# Sequence edits in a minibinder against a DUF3830 domain-containing protein

The target is a DUF3830 domain-containing protein from Alphaproteobacteria.

Target sequence: MAKIKFSFARGGHFTAKVMLDKAPKTWEAIRKQLPLTIKAYNARWTGRETHTKLDLPNKPPRENQILNAGLGDVIYACEWSDRDVTGFEAIGWFYGTETVRDWRGESRVNLFARVDQSEWPFLEEVGLRTWREGGEDCTITVVED

Starting binder sequence: HEYNYEVLEEFKMEFEMMKEFFLAQLEHLIKQGLKEDAEELTSRFLTQVRYHEKALKEYLEEN

The two are predicted to dock like this:
Amino acid sequence: MAKIKFSFARGGHFTAKVMLDKAPKTWEAIRKQLPLTIKAYNARWTGRETHTKLDLPNKPPRENQILNAGLGDVIYACEWSDRDVTGFEAIGWFYGTETVRDWRGESRVNLFARVDQSEWPFLEEVGLRTWREGGEDCTITVVED
Amino acid sequence: HEYNYEVLEEFKMEFEMMKEFFLAQLEHLIKQGLKEDAEELTSRFLTQVRYHEKALKEYLEEN
């Protein structure tokens, strides 16, 4: 069973279980770039989401997509259309229910992992901390069985 | 109550990124002759600007 761990510079961490059966290509593309330390920011254009920018060498296709995210959902977003030119790309995680958005408005994204309910209190805490106090470095690592 | 200026800078940086992305995308669509796509993008972008303004207002009201 594959897990992805998010550790925060101001303290604390949470782990999400990877959805290997539903999002294998998204996971493979991401895991190849881990470990990664990058500043995580509140996605203020969405609300109760925190995210980090990515620049994967091989972007996974649309996979297991959602438009409405819930608490504990971990998503990957990029610009999949041949018409898109900005290069926006991110991993995001949700500390509340939201319609997923980026600079273009509502956006479908790849759901690839979920945080267990036992860790939701810290997920909410770090999300609110990022909203109120600004971004902080996040270290993202693979945790394998 | 004092505002966290790092957070205010993040709102500014996010808005500036939104504007830069919109202008680059709009220019590309116009060059490709995709007028209807450009009009749709503009409408969606203006709506997203209003959501961003709402997020900033909520932050200011909390502080």

All structures and binding effects described here are computed by a model, and none has been measured.

## Q to E at position 25 and E to W at position 62

The first design changes Q to E at position 25 and E to W at position 62, and is predicted to be tolerated. In the binder's first helix, E25 trades hydrogen bonds to the target backbone at R83 and V85 for salt bridges with target R83 and R104, while binder D37 loses its own bridge to R83. In the second helix, W62 packs against target W131 and R132, replacing a hydrogen bond to W131. Gains and losses may cancel, and the starting sequence remains the baseline.

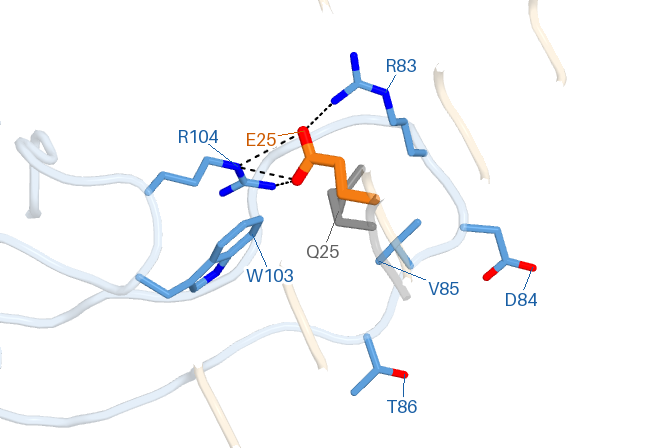
Q to E at position 25, with the old side chain in gray, the new one in orange, and target residues including R83, V85 and R104 in blue. Dashes in these pictures mark polar contacts in a single prediction; the text follows the consensus of the predictions, so the two can differ.

## F to N at position 11 and Y to H at position 51

Changing F to N at position 11 together with Y to H at position 51 is expected to reduce affinity. Binder F11 lies against target R44 and W131, whereas the small, polar asparagine only grazes R44. Binder H51 gives up the tyrosine's hydrogen bond to target R101 but gains one to the backbone of target W45. Lost aromatic packing at position 11 is a plausible cause, though the edits are not separated. The baseline stands.

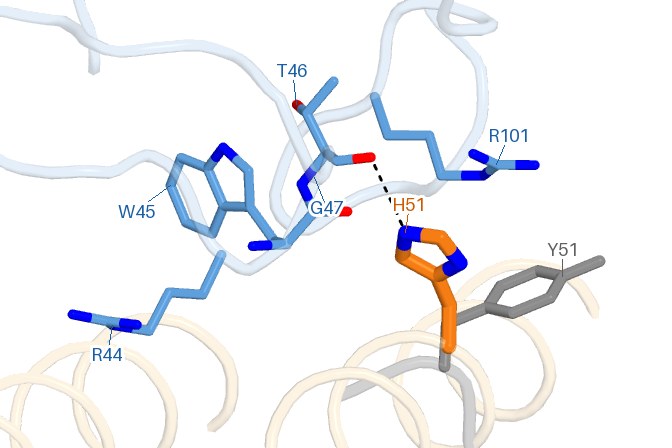
Y to H at position 51, beside target W45, T46 and R101.

## E to Q at position 10 and E to R at position 14

With E to Q at position 10 and E to R at position 14, the design is predicted to be severely damaging and is discarded. No reliable bound arrangement emerges, so only the old contacts can be read. Binder E10 forms a salt bridge with target R44, and binder E14 hydrogen-bonds to the backbone of target R44 and W45. Removing both acids and adding a positive charge near that arginine probably disfavors docking.

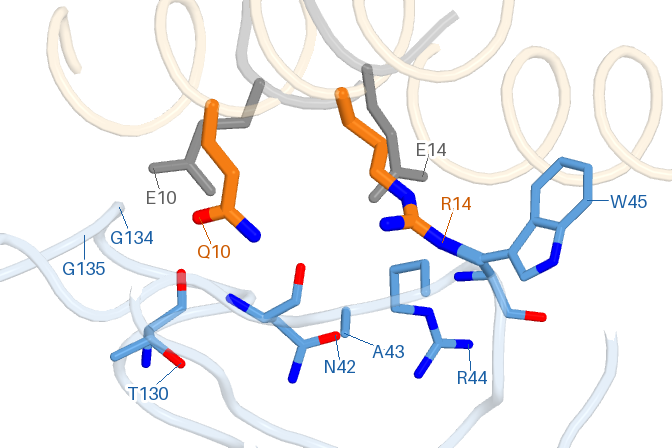
E to Q at position 10 and E to R at position 14, near target R44, W45 and G135.

## E to R at position 58 and Y to W at position 59

The edits E to R at position 58 and Y to W at position 59 are predicted to be advantageous. Near the end of the second helix, E58 has no stable contact, but R58 rests against target W131. Binder W59 retains the tyrosine's packing on W131 and adds hydrogen bonds to the target backbone at W131 and R132. Arginine pairs well with aromatic rings and tryptophan offers a donor on a broad surface, so either may contribute. This design becomes the baseline.

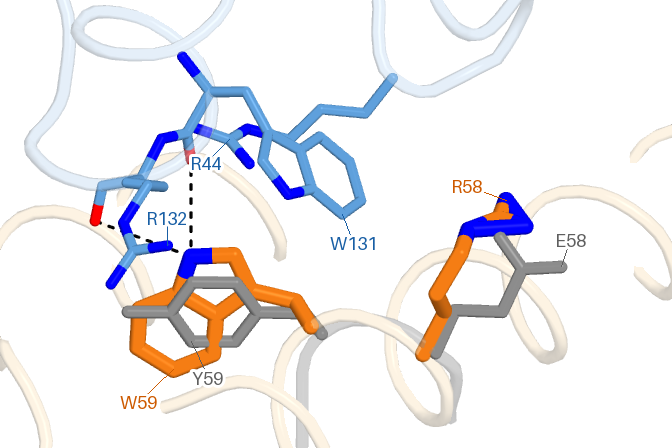
E to R at position 58 and Y to W at position 59, beside target W131 and R132.

## E to Q at position 14 and H to Y at position 28

Little change in affinity is expected from E to Q at position 14 with H to Y at position 28. Binder Q14 still bonds to the target backbone, at N42 and R44 instead of R44 and W45, suggesting that charge is dispensable here. Binder Y28 extends the histidine's contact with target V85 to R83. Neither edit is kept.

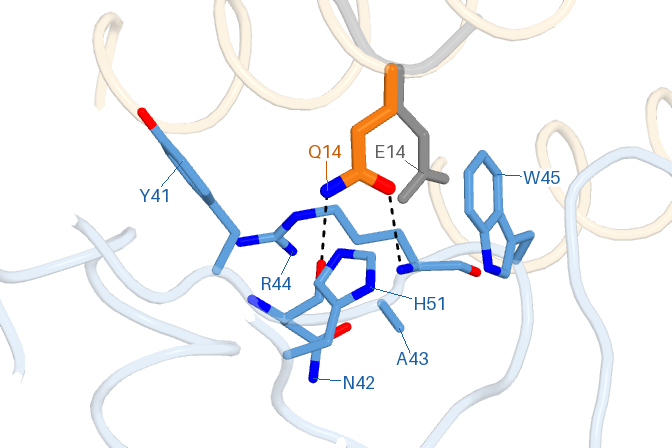
E to Q at position 14, near target N42, R44 and W45.

## E to D at position 14 and W to E at position 59

Pairing E to D at position 14 with W to E at position 59 is expected to reduce affinity sharply. The shorter D14 keeps the backbone bond to target R44 but loses that to W45. Binder E59 hydrogen-bonds to target W131 without the tryptophan's packing, and binder E62 loses its bond to W131. Shorter reach and lost aromatic surface could both matter. The baseline is unchanged.

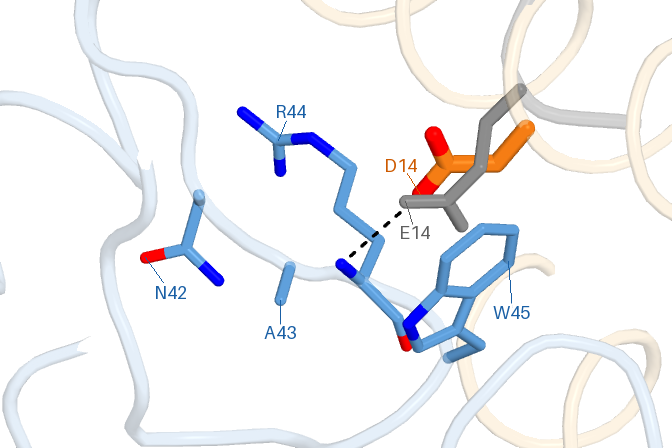
E to D at position 14, beside target R44 and W45.

## E to A at position 6 and H to F at position 28

A design with E to A at position 6 and H to F at position 28 is predicted to be tolerated. Alanine removes a salt bridge to target K39, while binder F28, like the earlier tyrosine, touches target R83 and V85. Both positions appear peripheral, and the edits are not adopted.

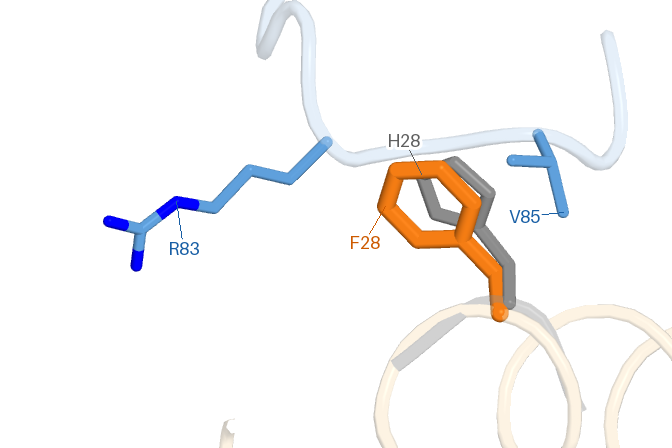
H to F at position 28, beside target R83 and V85.

## L to Y at position 34 and A to N at position 55

Together, L to Y at position 34 and A to N at position 55 are expected to enhance affinity. In the binder's loop, Y34 lies against target R83 as leucine did. In the second helix, A55 only brushes the target, whereas N55 reaches the backbone of target R44 with a hydrogen bond. That bond may explain the gain, although tyrosine could also suit the arginine better. Binder Q48 and W59 lose backbone bonds to target D102 and R132, respectively. Both edits join R58 and W59 in the baseline.

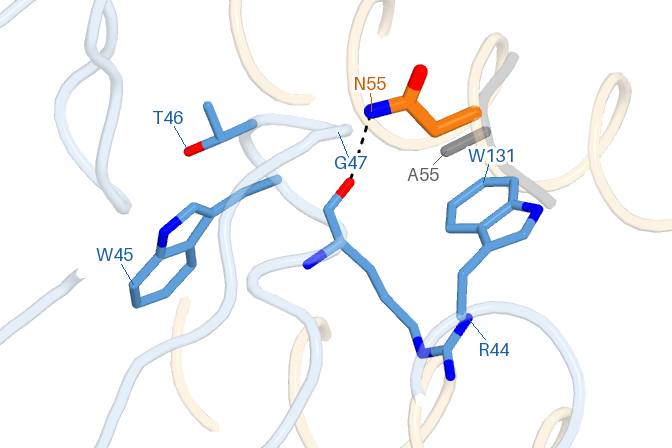
A to N at position 55, near target R44, W45 and W131.

## E to Y at position 10 and Q to I at position 25

The combination of E to Y at position 10 and Q to I at position 25 is predicted to be highly damaging, and the baseline is retained. The complex cannot be placed with confidence. Tyrosine cannot reproduce the salt bridge to target R44, nor can isoleucine's side chain bond to the target backbone at R83 and V85, but their shares of the loss are unknown.

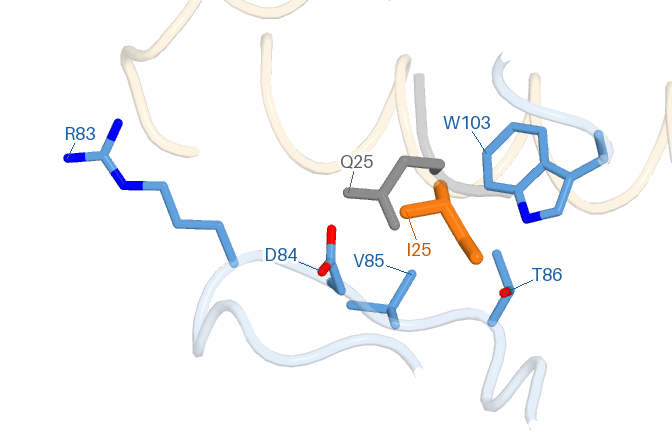
Q to I at position 25, laid onto the earlier design's pose near target R83, V85 and W103.

## V to Y at position 7 and L to I at position 41

A large reduction in affinity is expected from V to Y at position 7 with L to I at position 41. Binder V7 packs against target E133, while the bulkier Y7 meets target R44 instead. Binder I41 keeps the leucine's contact with target W103 and adds R104. Tyrosine may disturb the surroundings of target R44, but the contacts do not clearly explain so large a loss. Both edits are dropped.

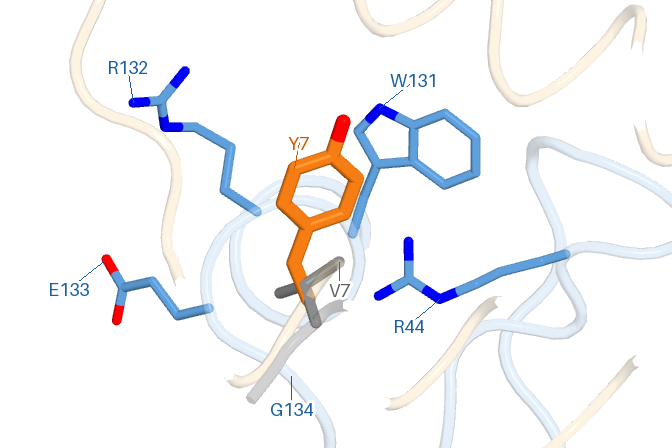
V to Y at position 7, near target R44, E133 and G134.

## E to P at position 10 and E to L at position 62

Introducing E to P at position 10 and E to L at position 62 is predicted to be very damaging. Binder P10 merely touches target R44, without the salt bridge or the glutamate's bond to the backbone of target G135, and proline may also distort the helix. Binder L62 makes no lasting contact, and binder W59 loses its backbone bond to target W131. The baseline holds.

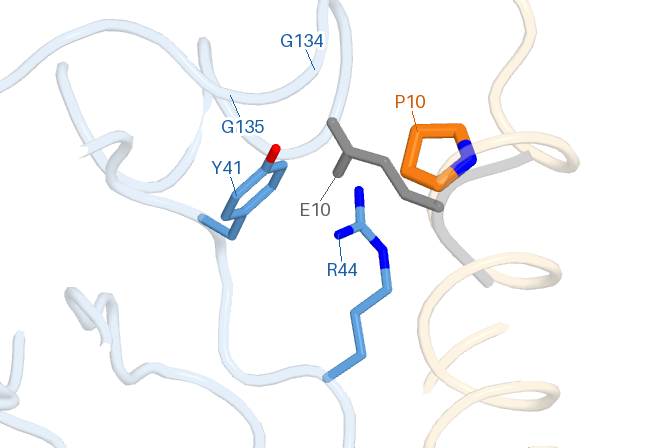
E to P at position 10, near target Y41, R44 and G135.

## E to N at position 10 and R to Q at position 58

The design carrying E to N at position 10 and R to Q at position 58 is expected to reduce affinity. Binder N10 hydrogen-bonds to target R44 but lacks the glutamate's charge and its contacts with target Y41, G134 and G135. Since binder Q58 still rests on target W131, position 10 is the likelier cause. Neither edit is carried forward.

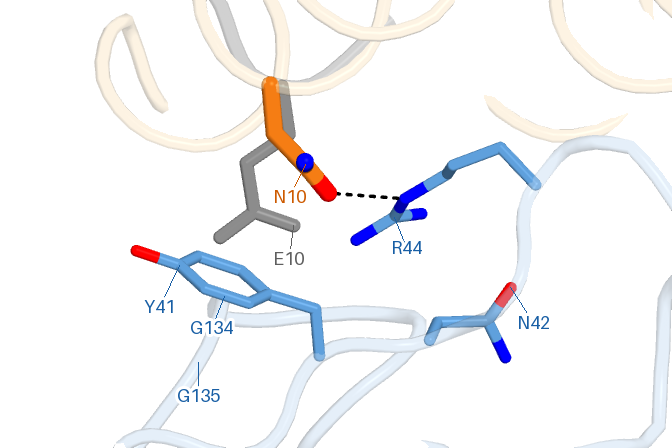
E to N at position 10, near target Y41, R44 and G135.

## E to L at position 10 and E to R at position 62

Combining E to L at position 10 with E to R at position 62 is predicted to be damaging. Binder L10 preserves packing against target Y41 and G134 but none of the polar interactions, which suggests that shape alone is insufficient. Binder R62 loses the bond to target W131, and binder R58 now sits near the like charge of target R48. The design is set aside.

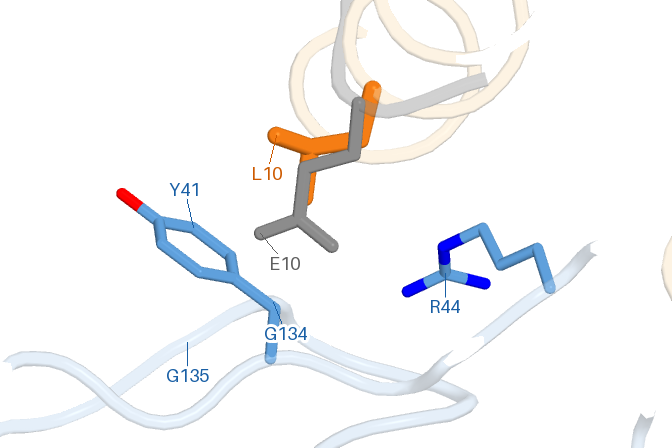
E to L at position 10, beside target Y41, R44 and G134.

## E to K at position 6 and Q to T at position 25

Exchanging E to K at position 6 and Q to T at position 25 is predicted to be tolerated. Binder K6 gains a bond to the backbone of target G135 but approaches the positive target R10 and K39. Binder T25 keeps contact with target W103 and loses the glutamine's backbone bonds, perhaps offset by new contacts from binder H28 and L29 around target R83. The baseline stays in place.

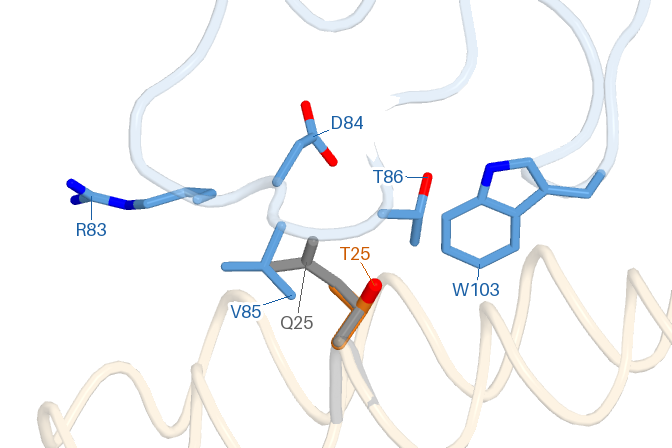
Q to T at position 25, near target R83, V85 and W103.

## M to Q at position 18 and Q to I at position 48

Affinity is expected to fall with M to Q at position 18 and Q to I at position 48. Binder Q18 stays against target W45 and W103 and adds a backbone bond to the latter. Binder I48 packs broadly but cannot make the glutamine's hydrogen bonds to target W45 and R101. Binder E14 also loses its backbone bonds to target R44 and W45, so a disrupted polar network may outweigh the added packing. The edits are not retained.

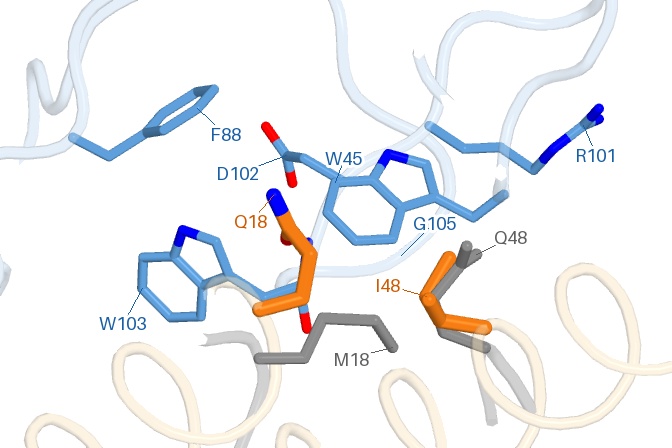
M to Q at position 18 and Q to I at position 48, among target W45, R101 and W103.

## Q to M at position 25 and Y to H at position 51

Making the edits Q to M at position 25 and Y to H at position 51 is expected to leave affinity about the same. Binder M25 packs against target D84 and W103 without hydrogen bonds. Binder H51 preserves the tyrosine's bond to the backbone of target T46 and its contact with R101. This tolerance points toward position 11 as the source of the earlier loss with H51, although the baseline then differed. Neither edit is adopted.

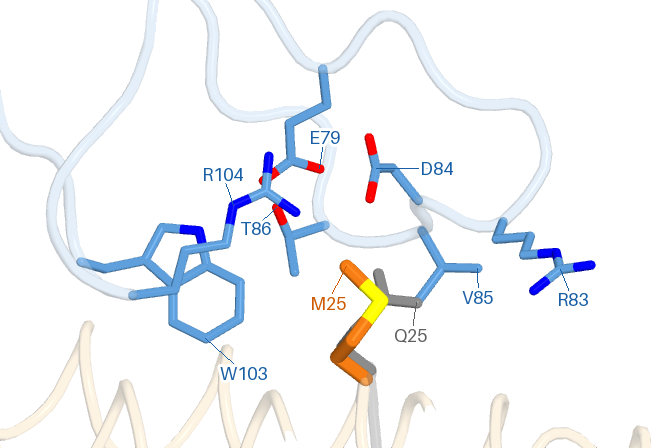
Q to M at position 25, near target R83, D84 and W103.

## What the predictions favor

The best design carries Y34, N55, R58 and W59. It has a confidently modelled interface and is expected to bind more tightly than the starting sequence.

Final binder sequence: HEYNYEVLEEFKMEFEMMKEFFLAQLEHLIKQGYKEDAEELTSRFLTQVRYHEKNLKRWLEEN

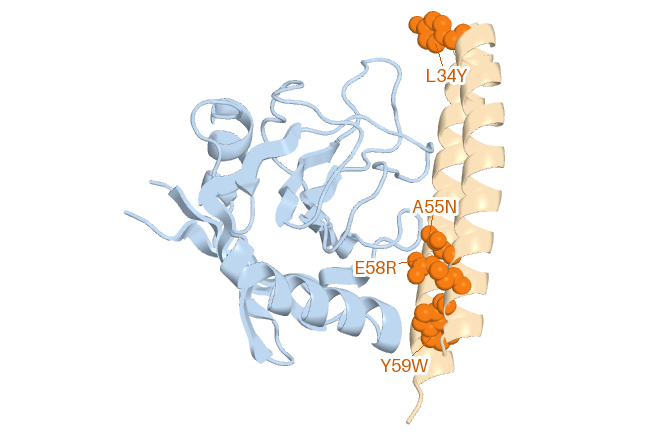
The final complex, with the target in pale blue, the binder in pale orange and the side chains that differ from the start as orange spheres.

The predictions favor a binder that engages the target's R44 and W45 loop. Glutamate at binder position 10 supplies charge, reach and a backbone bond, and every design replacing it fares worse, although always alongside a second edit. Position 14 suits a long polar side chain, E or Q, while Q48 and N55 bond to the same loop's backbone.

The target's tryptophans call for broad packing surfaces: binder F11, R58 and W59 against W131, and binder M18, F21, F22 and L41 against W103, although F21 and F22 are never varied. Around target R83, the favored design has Y34 and an acidic D37. Binder positions 6, 25, 28 and 51 accept some variation without predicted gain.

Within the limits of paired edits, the predictions argue against removing the acid at position 10, shortening position 14 or making it positive, and replacing the aromatics at 11 and 59 with small polar or acidic residues. They also disfavor Y7 combined with I41, and Q18 combined with I48, where added packing comes at the cost of hydrogen bonds.